# Nanobody edits against a Pectinatus DUF2292 domain-containing protein

Target, the DUF2292 domain-containing protein: MVNGKNAAALSKINSSAMKIIKKLLREVFHGEITLIVQNSCLIQVERNEKIRLADIAKYDQYAAKAALIDYAPVCRKIQQEFSDLEYGNIVVIIKSGRVVQVERTEKHRFQGFTGMDGEGI

Starting nanobody, numbered sequentially: EVQLVESGGGQVETGGSLRLSCQASGSTFSSYPMAWFRQRPGKEREFVATINSSGSKTTYGSSVKGRFTISRDNAKSTVYLQMNSLKPEDTAVYYCYAFNYLGESWGQGTQVTVSS

Co-folded model of the target and the binder:
């Protein structure tokens, strides 16, 4: 948890979006799944996949194996990284069907003297 | 990391039975789906059977369905392959295989020879 100050403000990824994320975890053999977060909402899921032509015959075997994997630990990590993220990305990196990393990038809006549109204190 | 050691291979006559065992070492065996693969002489490794982490779902290759049964005992960290009605075409090295979202592991293999 990057910031424990406001546990009551923790957000959840809805079940429909989580189903999409699980589907992509089962389908991506080499690549990244990027979750785009704005205003504490998951607004976009991107898929960046490398398909090696030497491996193309193996994708059915991979899909069959992936259907049996329990992705609950990965989904819990994704939910944990999402729960207090207002703006930014969560990137799941997958190599040879293995989830090797879950990265989080936070964006912070610059505030203060650039608020010339009459922003109060 | 999961380490896998197969046992129970050997020579058997056509129509006979064997039971293969695969002992896993390392934590979290119960979180791994498991499978058996085999490599027949001169052929590539092929799928035989798989079982999910709880043991509630199994799938079989078409050439072994109805003759082979995969099972697991999570308390003993062991997966089994019961092979019945064996045929000479079942002669192969049988490999235990574990996989999850973190990767995969293969056993060293155990030889099964089915004589005419």
């Amino acid at each position: 948890m990057v910031n424990g100050k406001n546990a009551a403000a923790l957000s959840k990824i809805n079940s429909s979006a989580m189903k999409i994320i699980k589907k992509l975890l089962r389908e991506v053999f080499h690549g990244e799944i990027t979750l785009i977060v704005q205003n504490s909402c998951l607004i976009q899921v991107e898929r960046n996949e490398k398909i090696r032509l030497a491996d193309i015959a193996k994708y059915d075997q991979y899909a069959a194996k992936a259907a049996l994997i329990d992705y609950a630990p990965v989904c819990r990590k994704i939910q944990q990284e999402f729960s207090d993220l207002e703006y930014g990305n969560i990137v799941v990196i997958i190599k040879s069907g293995r989830v090797v990393q879950v990265e989080r990038t936070e964006k912070h809006r610059f505030q203060g003297f650039t608020g010339m549109d009459g922003e109060g204190i | 990391e999961v380490q896998l050691v197969e046992s129970g291979g050997g020579q058997v006559e056509t129509g006979g039975s064997l039971r293969l065992s695969c002992q896993a070492s390392g934590s979290t065996f119960s979180s791994y789906p498991m499978a058996w693969f085999r490599q027949r002489p001169g052929k590539e490794r092929e799928f035989v059977a798989t079982i999910n982490s709880s043991g509630s779902k199994t799938t079989y290759g078409s050439s072994v369905k109805g003759r082979f049964t995969i099972s697991r005992d999570n308390a003993k960290s062991t997966v089994y392959l019961q092979m019945n009605s064996l045929k000479p075409e079942d002669t192969a090295v049988y490999y235990c295989y574990a996989f999850n979202y973190l990767g995969e592991s293969w056993g060293q293999g155990t030889q099964v020879t089915v004589s005419s």

All structures and effects of edits described here were computed, not measured.

## G103→R + E104→N

In the binder's CDR3, G103 grazed target R98 and E104 formed a salt bridge with target K65. The mutant was predicted to be strongly affinity-lowering. It had no reliable pose, but making the loop more positive beside two basic residues may have caused repulsion.

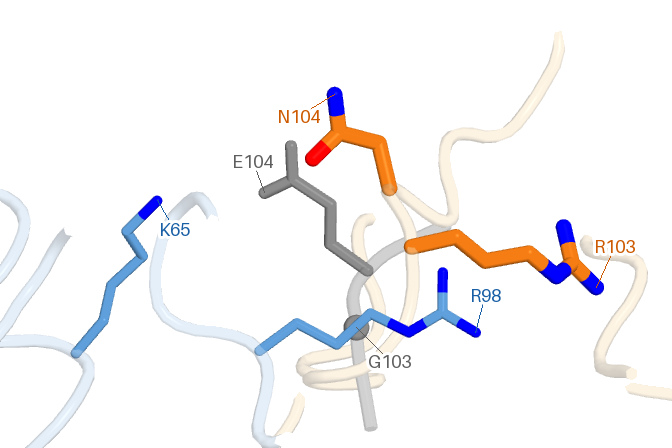
G103→R + E104→N overlaid on the incumbent's pose near target K65 and R98, with old side chains gray, new ones orange and target residues blue. These views use one predicted model apiece and draw its polar contacts as dashes; the description keeps to bonds found in a majority of the models.

## N100→D + Y101→E

CDR3's N100 brushed target I69, while Y101 lay against target I69, Y71, P73 and V74 and shared a backbone hydrogen bond with target V99. The edits greatly loosened the predicted grip. No dependable pose emerged, perhaps because glutamate suited that largely nonpolar patch poorly.

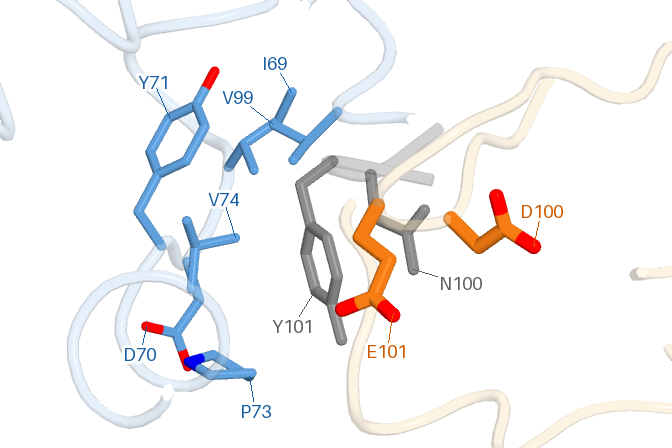
N100→D + Y101→E on the incumbent's pose, near target I69, Y71, P73 and V74.

## F99→Y + G103→E

CDR3's F99 rested on target K65, L68 and I69, and G103 skimmed target R98. With these edits, predicted binding went down. The placement was uncertain, leaving no contacts to explain the loss.

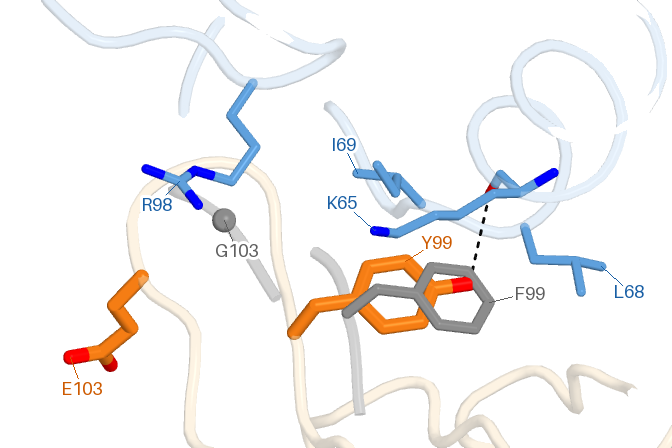
F99→Y + G103→E with target K65, L68, I69 and R98.

## N52→F + Y97→D

CDR2's N52 just reached target L68, and CDR3's Y97 lay against target K65 and hydrogen-bonded to it. The mutant was modelled as sharply affinity-lowering. Without a trustworthy pose, the added bulk and the added charge both remained possible causes.

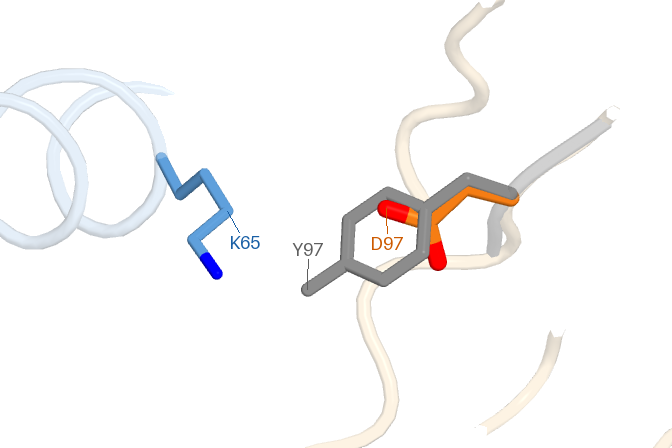
Y97→D on the incumbent's pose, beside target K65.

## P33→W + F99→W

CDR1's P33 sat against target L68, and binder F99 against target K65, L68 and I69. The computed grip became far looser. No clear pose formed; two tryptophans may have been too bulky for the same stretch of target.

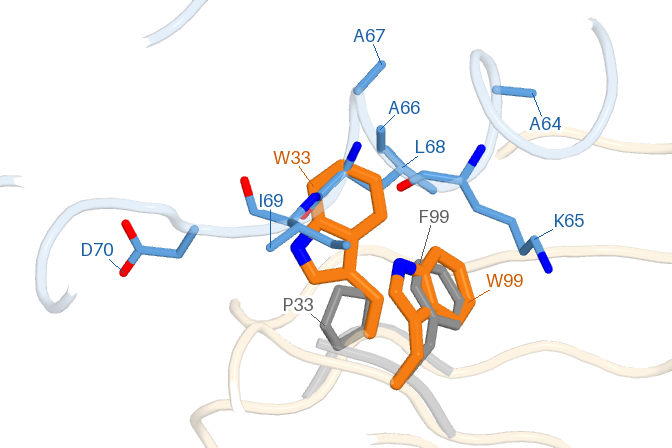
P33→W + F99→W on the incumbent's pose, along target A64 through D70.

## Y97→S + Y101→M

Binder Y97 held target K65, while Y101 covered the patch around target Y71. When both were replaced, predicted binding fell steeply. The mutant could not be placed reliably, possibly because two contact sites were disturbed at once.

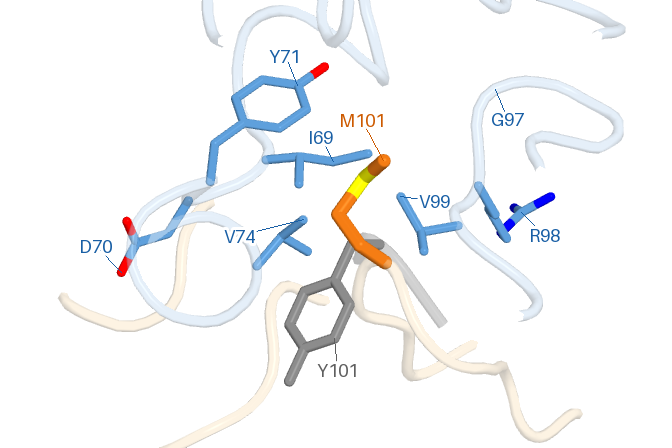
Y101→M with target I69, Y71, V74 and V99.

## T50→G + F99→Y + L102→R

CDR2's T50 leaned on target L68. In CDR3, F99 contacted target K65, L68 and I69, and L102 grazed target R98 and V99. The mutant was predicted to be affinity-enhancing and became the incumbent.

Binder Y99 lay against target K65 and I69 and added a hydrogen bond to the K65 backbone. G50 only brushed target L68, and R102 target R98. Binder P33, F37 and F47 gained contacts with target I69, K65 and A64 respectively, while E104 lost its salt bridge. The new hydroxyl and the room left by glycine may have reseated the binder, though no edit was tested alone.

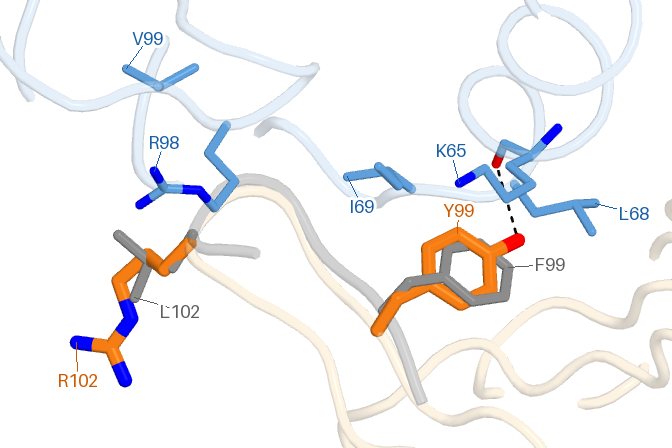
F99→Y + L102→R with target K65, L68, I69, R98 and V99.

## P33→N + Y99→L

Binder P33 now touched target L68 and I69, and Y99 bonded to the backbone of target K65. Replacing them loosened the predicted grip severely. The pose was unresolved, but leucine cannot make that side-chain hydrogen bond, which may have contributed.

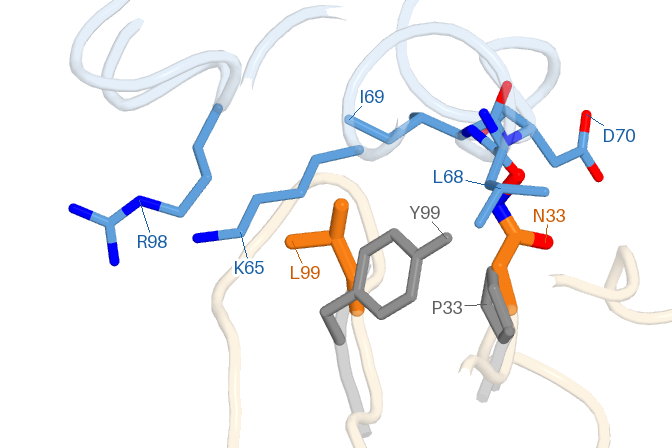
P33→N + Y99→L with target K65, L68 and I69.

## N52→S + Y97→D

In the incumbent, N52 rested on target L68 and Y97 still bonded to target K65. With this pair, modelled binding dropped a long way. Aspartate can pair with lysine, but no credible pose showed it doing so, and the loss went unexplained.

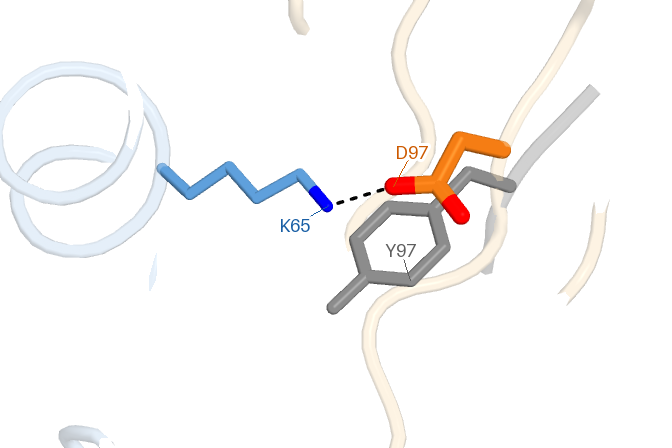
Y97→D beside target K65.

## N100→H + Y101→Q

Binder N100 skimmed target I69, and Y101 lay against target Y71, P73, V74 and V99. The prediction classed the mutant as strongly affinity-lowering. Its placement was unreliable; flexible, polar glutamine was probably a poor substitute for a broad ring.

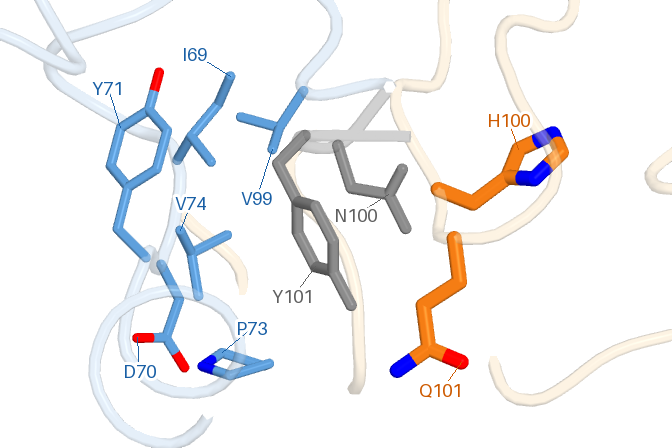
N100→H + Y101→Q on the incumbent's pose, near target I69, Y71, P73 and V74.

## Y97→H + Y101→P

Binder Y97 bonded to target K65, and Y101 paired its backbone with that of target V99. The edits left the expected grip much weaker. No firm pose emerged. Proline lacks an amide hydrogen and restricts the backbone, so it may have disrupted that pairing.

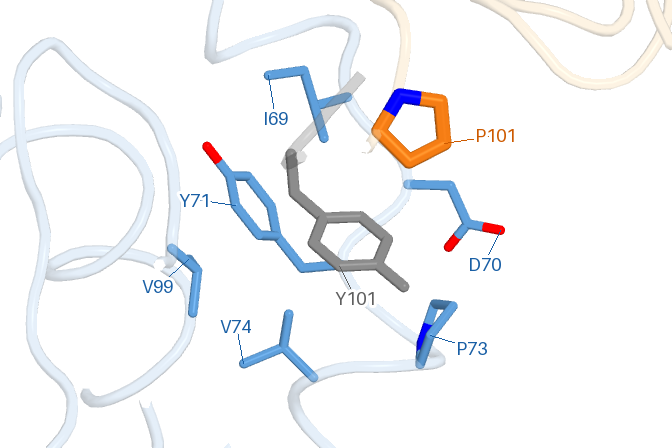
Y101→P on the incumbent's pose, near target Y71, P73, V74 and V99.

## Y97→F + N100→S

Binder Y97 hydrogen-bonded to target K65, while N100 lightly touched target I69. With both changed, predicted binding went far down. The pose was uncertain. Phenylalanine offered the lysine no polar partner, a plausible cost, although the serine could also have mattered.

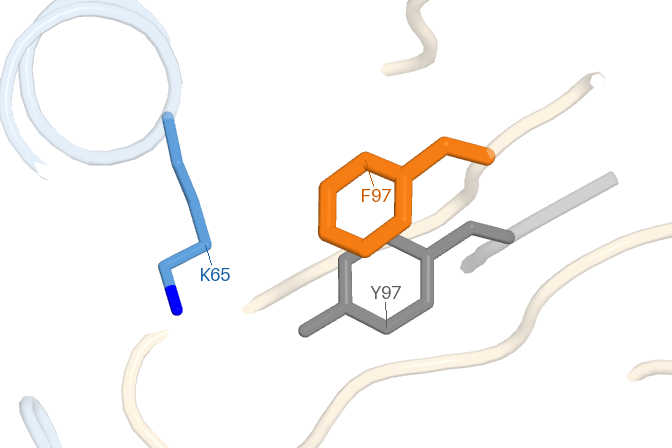
Y97→F beside target K65.

## N52→S + Y97→D + N100→D

Binder N52 contacted target L68, Y97 held target K65, and N100 grazed target I69. The mutant was computed to be heavily affinity-lowering. It yielded no dependable contacts to show why.

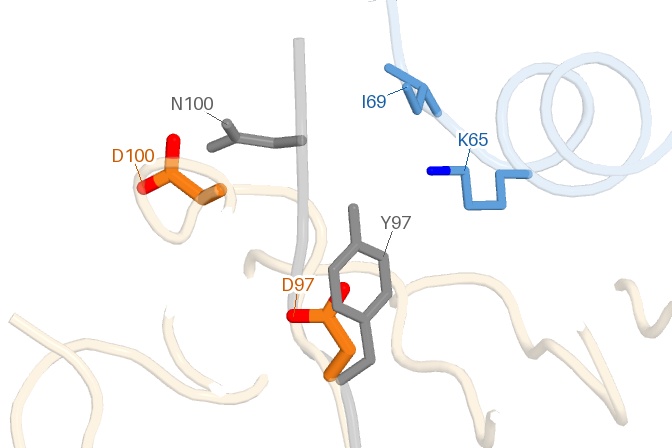
Y97→D + N100→D on the incumbent's pose, beside target K65 and I69.

## I51→L + Y101→K

CDR2's I51 scarcely reached target L68, whereas binder Y101 covered target Y71, P73, V74 and V99. The modelled grip slackened greatly. There was no convincing pose, and a charge on that nonpolar patch seemed a likelier cause than the conservative leucine.

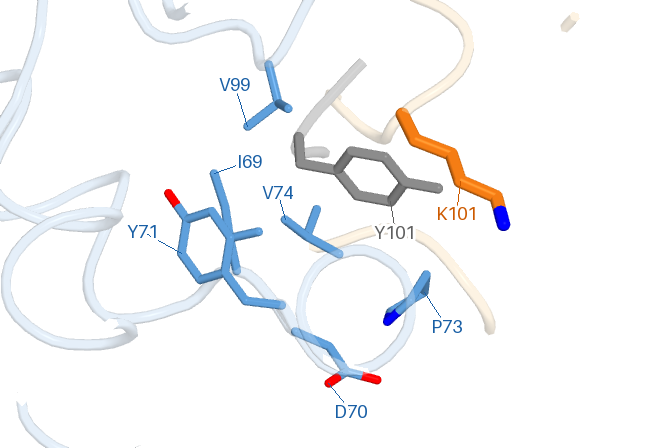
Y101→K on the incumbent's pose, near target Y71, P73, V74 and V99.

## P33→A + N52→S

Binder P33 lay against target L68 and I69, and N52 against L68. With these smaller residues, predicted binding went up, and the mutant became the incumbent.

A33 kept only the contact with target L68, which S52 merely brushed. Thinner contacts did not explain the gain, though smaller side chains may have eased the fit around that leucine.

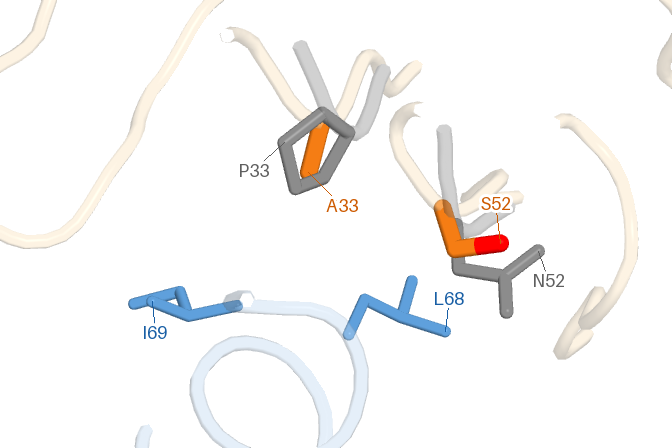
P33→A + N52→S with target L68 and I69.

## I51→M + Y101→F

Binder I51 grazed target L68, and Y101 still rested on target Y71, P73, V74 and V99. The mutant was predicted to be steeply affinity-lowering. It had no reliable pose despite keeping the ring, suggesting that the tyrosine hydroxyl mattered, that methionine disturbed CDR2, or both.

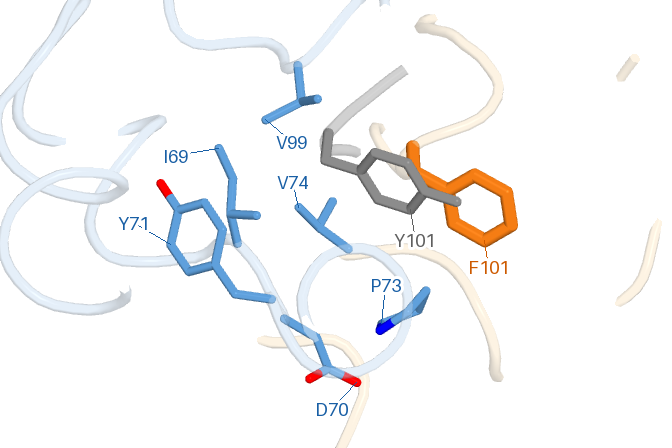
Y101→F with target Y71, P73, V74 and V99.

## Y97→D + N100→D

Binder Y97 lay against target K65 and hydrogen-bonded to it, while N100 skimmed target I69. The edits greatly tightened the predicted grip, and both were kept.

D97 formed a salt bridge with target K65, and binder E104 regained its own. D100 still only grazed target I69. Two carboxylates around one lysine offered a likely explanation, although the two edits were not separated here.

The earlier N52→S + Y97→D + N100→D mutant, which fared very badly, differed from this one only in having proline at binder position 33. Alanine there was therefore decisive in this combination, perhaps by allowing a seating in which the acids could reach the lysine.

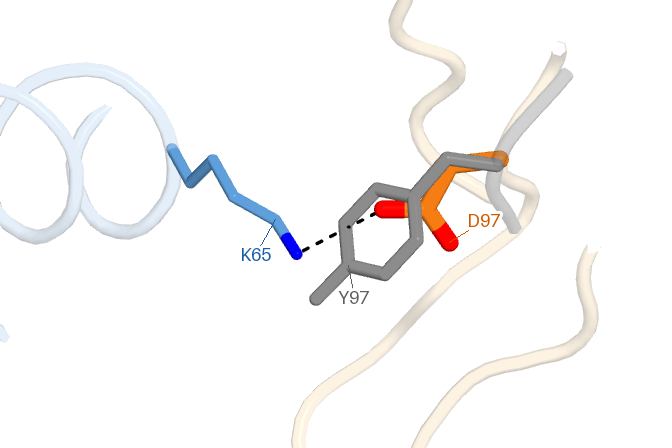
Y97→D beside target K65.

## The resulting design

The best design carried P33→A + T50→G + N52→S + Y97→D + F99→Y + N100→D + L102→R. It had a confidently modelled interface and was predicted to bind far better than the start.

Its sequence: EVQLVESGGGQVETGGSLRLSCQASGSTFSSYAMAWFRQRPGKEREFVAGISSSGSKTTYGSSVKGRFTISRDNAKSTVYLQMNSLKPEDTAVYYCDAYDYRGESWGQGTQVTVSS

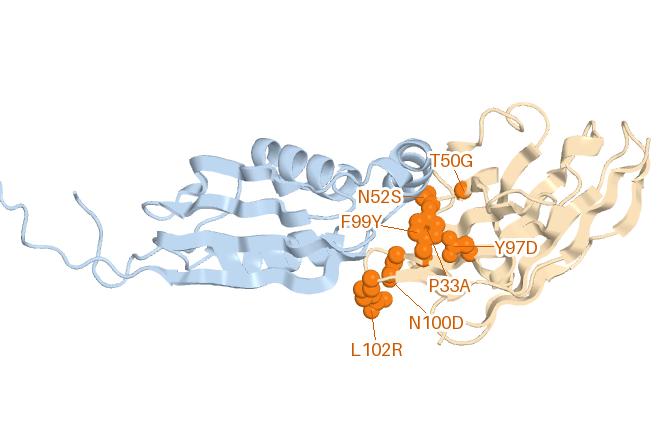
The whole complex, with the target pale blue, the binder pale orange and side chains that differ from the start as orange spheres.

## What the predictions favored

The predictions favored surrounding target K65 with acids at binder positions 97 and 104, aromatic rings at framework F37 and F47, and a tyrosine at 99 that bonded to the lysine's backbone and rested on target I69. Binder F47 also engaged target Q61 and A64, and framework E44 paired with target K58. Around target L68, they favored small binder residues, with A33 and T59 making the contacts.

They also favored keeping binder Y101 on target Y71, P73 and V74, with its backbone paired to target V99. Every mutant that replaced it fared far worse, though each carried a second edit.

Other changes to avoid, on this evidence, were paired tryptophans at binder positions 33 and 99, a more positive 103–104 segment, and D97 alongside P33. That aspartate appeared in three poor mutants as well as the best design, so a chemically sensible edit can deserve another try once the surrounding loops have changed.